The target is a DNA-binding protein from an Actinomycetota bacterium, possibly just one domain of it.

Target sequence: MRRRGTEVADTRPALLCGGEPVAIAEVLPRRRVVVLGQVTHMRARPTDGIPSLAVTISDGTGAVTAVWTGRRAIGGITLGRRLAVEGVGRLVGDRLEFTNPSYELQP

Starting antibody Fv, with heavy and light chains each numbered sequentially: VH: EVQLVESGGGLVQPGGSLRLSCAASGFTFNDYAIHWVRQAPGKGLEWVAYITGFGGYTSYADSVKGRFTISADTSKNTAYLQMNSLRAEDTAVYYCARNGSYESSGRLIYFEYWGQGTLVTVSS VL: DIQMTQSPSSLSASVGDRVTITCRASQSINNYLAWYQQKPGKAPKLLIYSASTLQSGVPSRFSGSRSGTDFTLTISSLQPEDFATYYCQQYYSARSTTFGQGTKVEIK

Predicted structure:
């Protein structure tokens, strides 16, 4: 049984939802998917309300944003980190956004 | 700044093989995809293949599947197109191109930078 | 596969004219469309991405727009350096990106 937070290998079975990672440029909104990318941008939003952390990942074909509410940081999520994200995205402008998705850190 | 330099073009007989190189500089190679796009003399543009630095995703146009193989050596910032079983209709200028930045779009397979091209002529 | 039908195939215009080039996608592609300019003997140059976003360094006389599956490149006041062939490209699918067949713009 694999530990949570363990690296996801390219030939690995699906993480949480039974699907394999797909190229970000092929991801459709309103479908549960797994994507694998590198963290290219991070922003902790101002704290005069509920804090949030917005993390952009890219696999070279596209970019998505994962947003976690109630946090300003997540241990191990830093610029350049390889990160797998599982959830249902919605289109915000030209980019898919995932709210409070499941994730796994990669080495 | 960003530069892409193709090499390896030339004259080859039908059924022959050729390997193209795309030497990249001025950007972090693993953040992008490198594409090959070709243009037959007097004709339009045809996408051929891509490879990403991250994750090693590859894709090929139907017209070249099974005959062409794209690869990369990230330590040399270079992508390669191995072309086998060449046909007269593969005659074209072959460009390498780098896709767009994650900062500009959610899908990045438009071609922000292009090399100068290398000519492949398949003729007896 | 997503077909891009570009029109016209060629046109002639005078300096100062407004020029309009159209691409139609065979299905919805959202705003995942780019426009390129190619001068003879040169590599293509990106003008517009995401249907309407002007690439850095491209003159403001170039603009792009979308209505459904119809996409338009407009040159508001044609200049002598705009003699070129123009291509649209859909990038809705990373595995099967396709170009229109091109529009040659000739300047008197």
């Amino acid at each position: 049984m694999r530990r949570r937070g363990t690296e996801v290998a390219d030939t690995r079975p699906a993480l949480l939802c039974g699907g394999e990672p797909v190229a970000i440029a092929e991801v459709l909104p309103r479908r549960r998917v797994v994507v694998l990318g590198q963290v290219t941008h991070m922003r902790a939003r101002p704290t005069d309300g509920i804090p949030s952390l917005a993390v952009t990942i890219s696999d070279g074909t596209g970019a998505v944003t994962a947003v976690w509410t109630g946090r300003r940081a997540i241990g191990g999520i830093t610029l350049g980190r390889r990160l797998a994200v599982e959830g249902v995205g919605r289109l915000v402008g030209d980019r898919l956004e995932f709210t409070n998705p499941s994730y796994e850190l990669q080495p | 700044e960003v530069q892409l330099v193709e090499s390896g073009g030339g004259l080859v007989q039908p059924g022959g093989s050729l390997r193209l190189s795309c030497a990249a500089s001025g950007f972090t190679f693993n953040d992008y995809a490198i594409h090959w796009v070709r243009q037959a003399p007097g004709k339009g543009l045809e996408w051929v293949a891509y490879i990403t630095g991250f994750g090693g995703y590859t894709s090929y146009a139907d017209s070249v599947k099974g005959r062409f193989t794209i690869s990369a050596d990230t330590s040399k910032n270079t992508a390669y197109l191995q072309m086998n079983s060449l046909r007269a209709e593969d005659t074209a200028v072959y460009y390498c191109a780098r896709n767009g930045s994650y900062e500009s779009s959610g899908r990045l397979i438009y071609f922000e930078y292009w090399g100068q091209g290398t000519l492949v002529t398949v003729s007896s | 596969d997503i077909q891009m039908t570009q029109s016209p195939s060629s046109l002639s215009a005078s300096v100062g004219d407004r020029v309009t080039i159209t691409c139609r996608a065979s299905q919805s592609i959202n705003n995942y469309l780019a426009w390129y300019q190619q001068k003879p003997g040169k590599a293509p140059k990106l003008l517009i991405y995401s249907a309407s976003t002007l690439q850095s360094g491209v003159p403001s006389r170039f603009s792009g727009s979308r209505s459904g599956t119809d996409f338009t490149l407009t040159i508001s006041s044609l200049q002598p350096e705009d003699f070129a062939t123009y291509y649209c490209q859909q990038y809705y699918s990373a595995r099967s990106t396709t170009f229109g067949q091109g529009t040659k713009v000739e300047i008197k």

All structures and outcomes here are computed, with binding judged by scoring modelled complexes and nothing measured.

What happens on changing heavy tyrosine 102 to serine and heavy serine 104 to isoleucine? Tyr102 packs on target Thr40 and hydrogen-bonds with its backbone and with target Arg95, which Ser104 only grazes.

Prediction: The variant is far inferior to the start by the score. Ser102 loses its hold, Ile104 adds little, and heavy Ser105 loses its bond to target Asp94. Serine is probably too short to replace the ring.

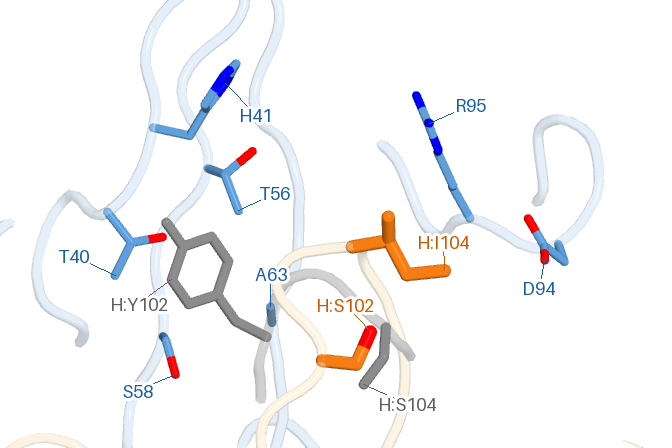
Heavy tyrosine 102 to serine and serine 104 to isoleucine near target Thr40 and Arg95, with old side chains gray, new ones orange and target residues blue. Here and below, any dashes link polar atoms that lie close in one sampled model; some don't hold up in repeat predictions, and the text doesn't count them.

How about heavy glycine 55 to proline with heavy glutamate 103 to methionine? Gly55, in CDR-H2, has no steady contact, and Glu103, in CDR-H3, brushes target Arg95.

Prediction: The pair is predicted to strengthen binding and becomes the running best. Pro55 packs on target Leu36 and Asp59, while Met103 still only brushes Arg95. Proline may add nonpolar contact and stiffen the loop, though neither substitution is tested alone.

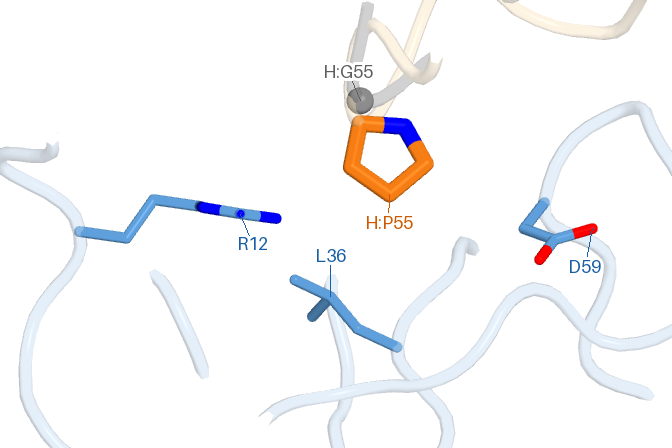
Heavy glycine 55 to proline beside target Leu36 and Asp59.

Can the heavy chain take threonine 52 to tyrosine, leucine 108 to glycine and isoleucine 109 to glutamine? All three rest on the target's Gly60–Gly62 stretch, and Leu108 bonds backbone to backbone with target Thr61.

Prediction: By the score this is far inferior to the running best, and no reliable complex emerges. Crowding at position 52 or lost hydrophobic packing in CDR-H3 could be responsible.

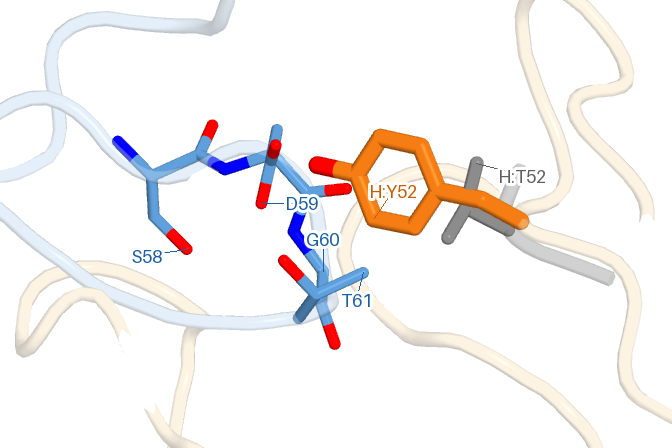
Heavy threonine 52 to tyrosine, laid onto the earlier pose near target Asp59, Gly60 and Thr61.

What about light tyrosine 32 to lysine and light tyrosine 92 to lysine? Tyr32 packs on target Asp94 and bonds to its backbone, while Tyr92 skims target Ala25 and Leu28.

Prediction: Modelled binding weakens sharply. Neither lysine makes steady contact, and heavy Tyr102 slips off target Thr40. The flat rings may support the neighboring CDR-H3 in a way flexible, charged chains cannot.

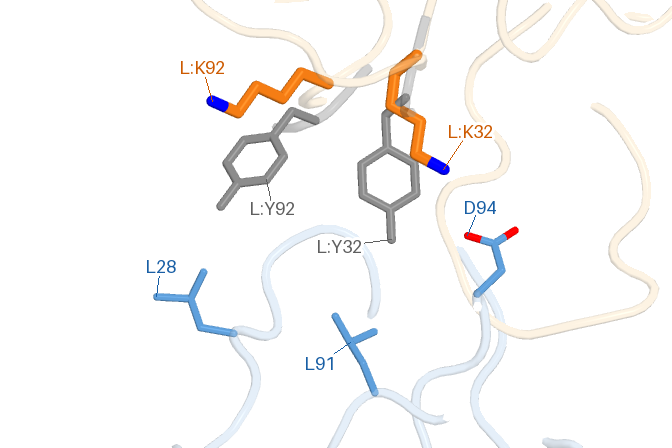
Light tyrosines 32 and 92 to lysine, with target Leu28, Leu91 and Asp94.

What comes of heavy phenylalanine 54 to valine plus light alanine 94 to valine? Phe54 covers target Leu36, Gly37, Gln38 and Arg82, and light Ala94 sits against target Glu26.

Prediction: This variant is expected to impair binding greatly. Light Val94 adds contact with target Ala25, but heavy Val54 keeps only Arg82. Valine seems too small for this broad patch.

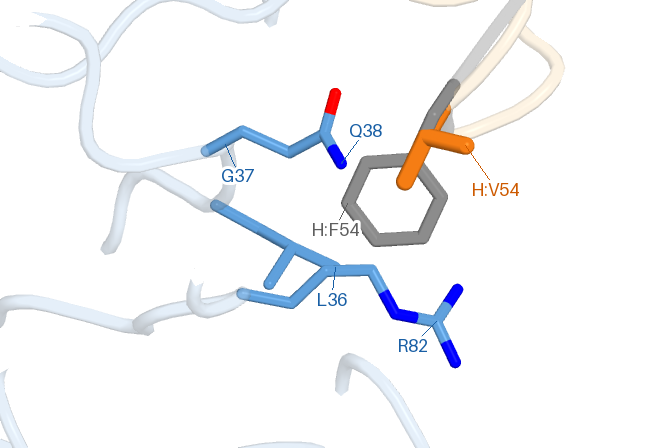
Heavy phenylalanine 54 to valine at target Leu36, Gly37, Gln38 and Arg82.

How do heavy asparagine 99 to leucine, heavy serine 105 to leucine and light serine 93 to tyrosine fare? Asn99 hydrogen-bonds to the backbone of target Gly60, Ser105 bonds with target Asp94 and Arg95, and Ser93 has no steady partner.

Prediction: The score ranks the trio far inferior. Leu99 packs on target Thr61 and Tyr93 on target Leu28, but the bonds at 99 and 105 vanish, as does heavy Leu108's backbone bond. The added packing apparently cannot replace this polar network.

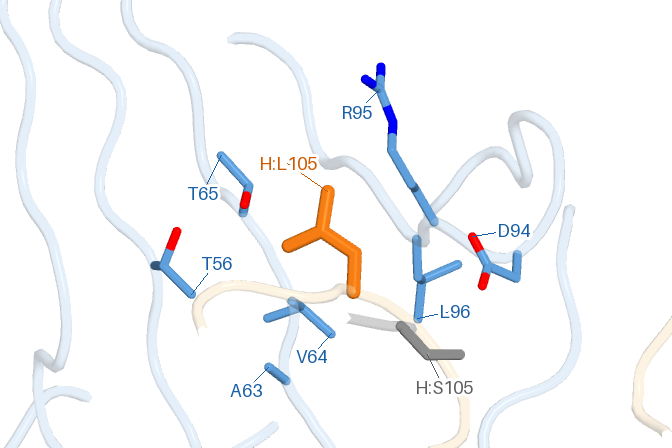
Heavy serine 105 to leucine near target Ala63, Asp94 and Arg95, with the old binder laid onto the new pose.

What follows from heavy tyrosine 32 to leucine, heavy phenylalanine 54 to aspartate and light tyrosine 32 to leucine? The first lightly touches target Gly60, the second spans the target's Leu36 patch, and the third bonds to target Asp94.

Prediction: Binding is predicted to weaken. Asp54 forms a salt bridge with target Arg82 but gives up the ring's packing, and light Leu32 touches Asp94 without bonding. As with valine, lost coverage at 54 is a plausible cost.

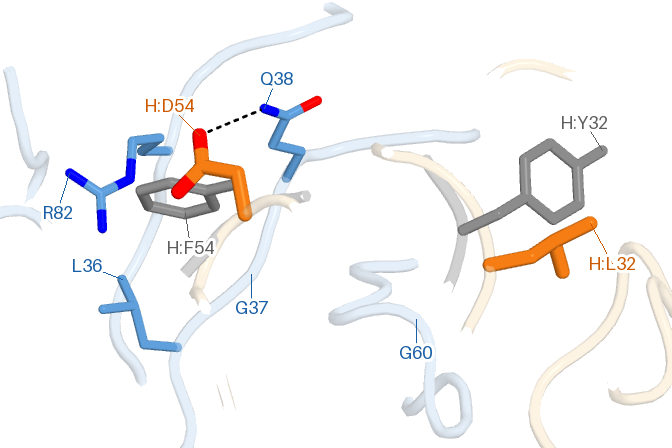
Heavy phenylalanine 54 to aspartate and tyrosine 32 to leucine, with target Leu36, Gly60 and Arg82.

And heavy tyrosine 57 to glutamate with heavy asparagine 99 to histidine? Tyr57 lies on target Ala23 and Asp59, and Asn99 bonds to target Gly60.

Prediction: The result is far inferior by the score, with no trustworthy binding arrangement. Glutamate could repel Asp59, and histidine may fit poorly where asparagine meets the backbone.

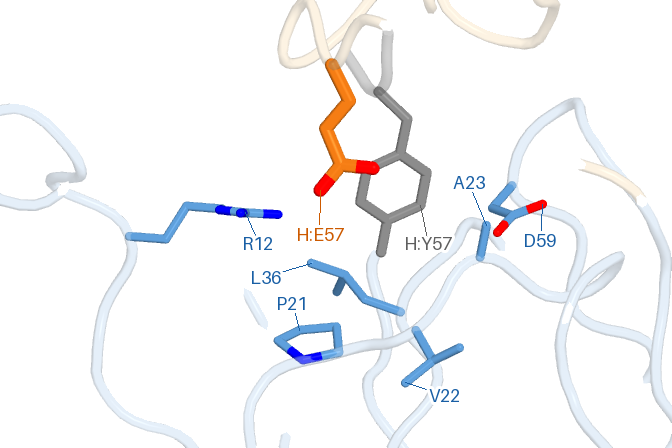
Heavy tyrosine 57 to glutamate, laid onto the earlier pose near target Ala23 and Asp59.

What do heavy alanine 33 to glutamate and heavy serine 104 to asparagine do? Ala33 just reaches target Gly60, while Ser104 has no steady contact.

Prediction: Computed binding is severely impaired, and the model cannot place the antibody with confidence. One possible cause is a larger, acidic side chain pressed against the loop carrying target Asp59.

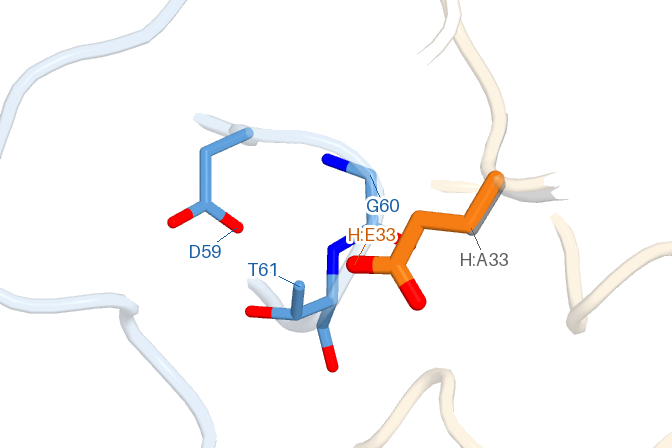
Heavy alanine 33 to glutamate, laid onto the earlier pose beside target Asp59, Gly60 and Thr61.

What of heavy aspartate 31 to serine, tyrosine 32 to arginine and glycine 106 to arginine? Asp31 grazes target Gln38, Ser58 and Gly60, Tyr32 grazes Gly60, and Gly106 bonds through its backbone to target Ala63 and Asp94.

Prediction: Together they are superior by the score and become the running best. The backbone of Ser31 bonds to Gln38, Ser58 and Gly60, while Arg32 makes only glancing contact. Arg106 keeps the Ala63 bond and packs on target Pro29, Leu91 and Leu96. A small neutral residue may let CDR-H1 approach closer, and arginine's long stalk may suit the nonpolar patch, but their shares are unknown.

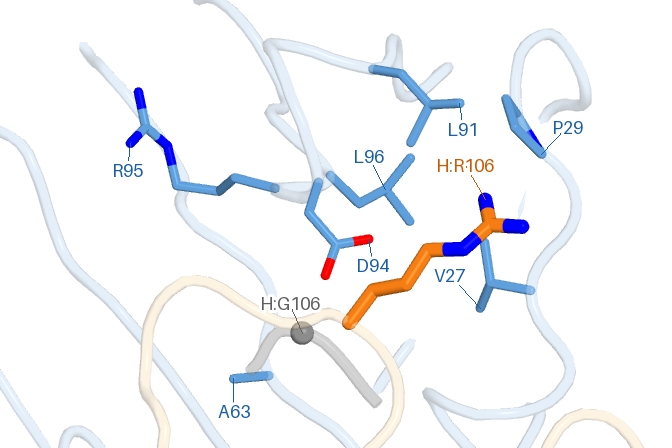
Heavy glycine 106 to arginine among target Pro29, Ala63, Leu91 and Leu96.

What is the effect of heavy serine 31 to glutamate and heavy proline 55 to arginine? Ser31 makes the backbone bonds just described, and Pro55 rests on target Leu36.

Prediction: A large weakening of binding is expected. Arg55 keeps Leu36 and reaches target Pro21, but Glu31 loses the backbone bonds. Like the original aspartate, it suggests that acids sit poorly here.

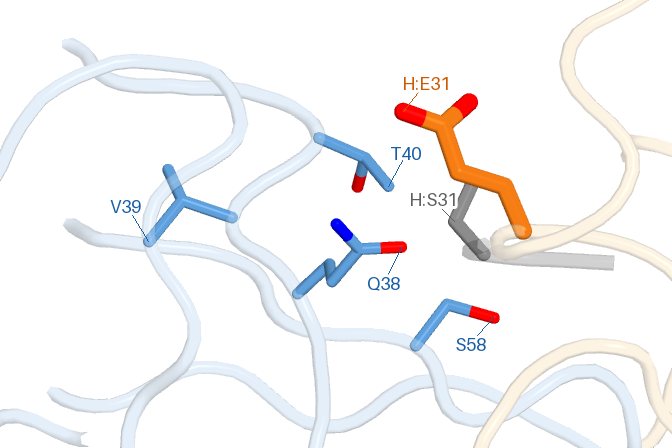
Heavy serine 31 to glutamate near target Gln38, Thr40 and Ser58.

What about heavy methionine 103 to valine with light tyrosine 32 to tryptophan? Met103 brushes target Thr40, Thr56 and Ala63, and light Tyr32 bonds to target Asp94.

Prediction: The score is about level, so the running best stays. Val103 packs on target His41, while Trp32 only skims Asp94. Either both positions tolerate these substitutions or their effects cancel.

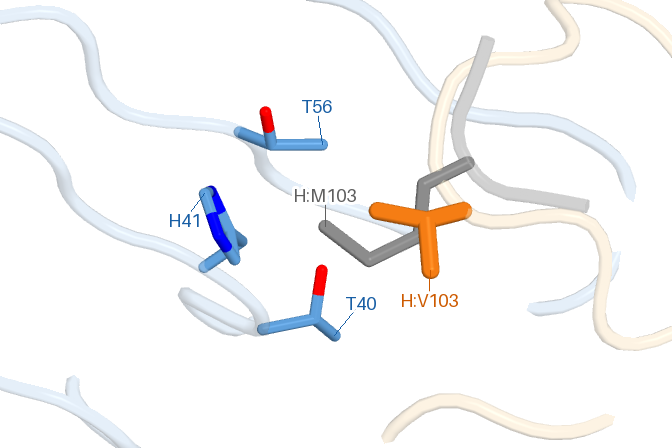
Heavy methionine 103 to valine, with target Thr40, His41 and Thr56.

How does heavy threonine 52 to tyrosine go with light tyrosine 32 to phenylalanine? Thr52 packs on target Asp59, and the tyrosine bonds to target Asp94.

Prediction: It is predicted to impair binding drastically, leaving no dependable complex. Both variants carrying Tyr52 end this way, whereas light position 32 loses its bond with tryptophan at no net cost. That points toward crowding at 52.

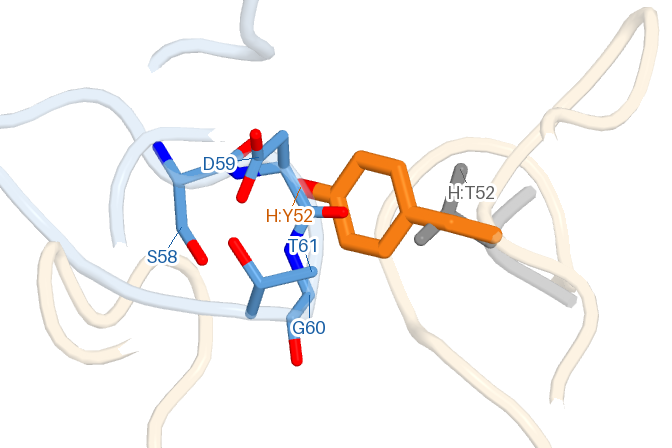
Heavy threonine 52 to tyrosine, laid onto the earlier pose by target Ser58 through Thr61.

And heavy isoleucine 109 to leucine with light threonine 97 to leucine? Ile109 packs on target Thr61, while Thr97 has no steady target contact.

Prediction: Modelled binding improves, making this the running best. Leu109 keeps Thr61 and Leu97 stays off the target. Heavy Thr52, heavy Tyr57 and light Ala94 gain packing, perhaps through loop settling, but the substituted residues' own contacts do not explain the gain.

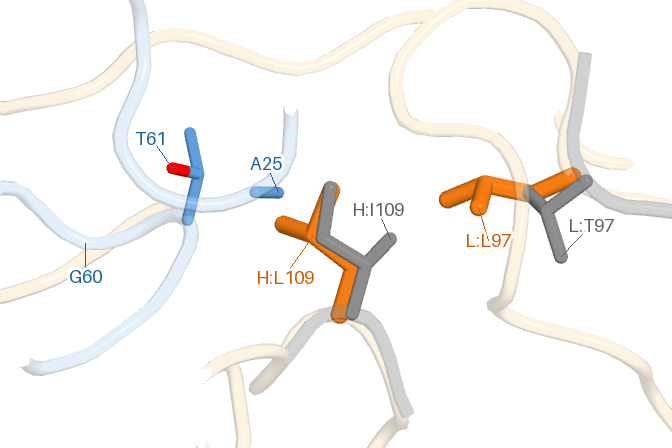
Heavy isoleucine 109 to leucine and light threonine 97 to leucine, with target Ala25, Gly60 and Thr61.

What results from heavy tyrosine 50 to leucine and light tyrosine 32 to lysine? Tyr50 packs on target Thr61, and light Tyr32 packs on and bonds to target Asp94.

Prediction: The variant is inferior by the score and is not kept. Lys32 forms a salt bridge with Asp94 this time, but Leu50 loses contact. The charge pair apparently cannot offset the loss of two rings.

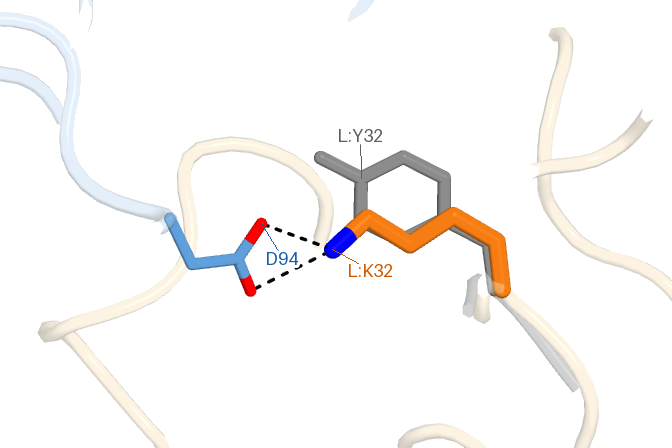
Light tyrosine 32 to lysine beside target Asp94.

The best design overall carries heavy Ser31, Arg32, Pro55, Met103, Arg106 and Leu109, plus light Leu97. It is far superior to the start by the score, with a confidently modelled interface.

Final sequence: VH: EVQLVESGGGLVQPGGSLRLSCAASGFTFNSRAIHWVRQAPGKGLEWVAYITGFPGYTSYADSVKGRFTISADTSKNTAYLQMNSLRAEDTAVYYCARNGSYMSSRRLLYFEYWGQGTLVTVSS VL: DIQMTQSPSSLSASVGDRVTITCRASQSINNYLAWYQQKPGKAPKLLIYSASTLQSGVPSRFSGSRSGTDFTLTISSLQPEDFATYYCQQYYSARSLTFGQGTKVEIK

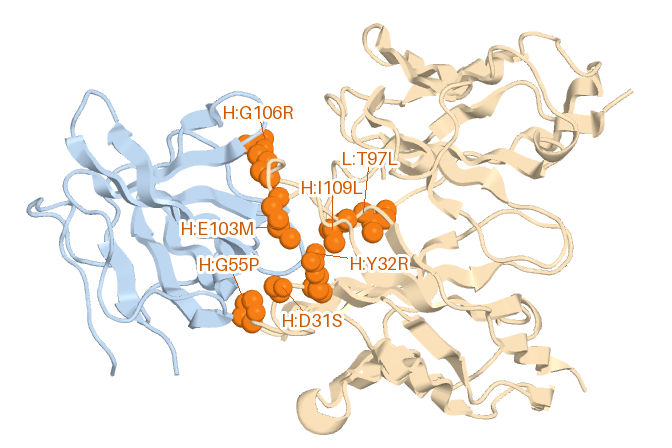
The final complex, with the target pale blue, the binder pale orange and side chains that differ from the start as orange spheres.

So what does this target want? Substitutions always come in groups, so single-position preferences are inferences. The predictions favor a close fit around the target's Asp59–Gly62 loop: small residues at heavy 31, 33 and 52, a hydrogen-bonding asparagine at heavy 99, and aromatic or hydrophobic packing from heavy 50, 57, 108 and 109.

On the flanks, they favor phenylalanine at heavy 54 and proline at heavy 55 over target Leu36, and a long side chain at heavy 106 against target Pro29, Leu91 and Leu96. Target Asp94 is well served by heavy Ser105 and a large aromatic at light 32. Heavy Arg107 holds target Ala25, and light Arg95 pairs with target Glu26.

The predictions argue against acids at heavy 31, 33 and 57, bulk at heavy 52, leucine in place of the polar residues at heavy 99 and 105, and trading aromatic packing for a lone salt bridge.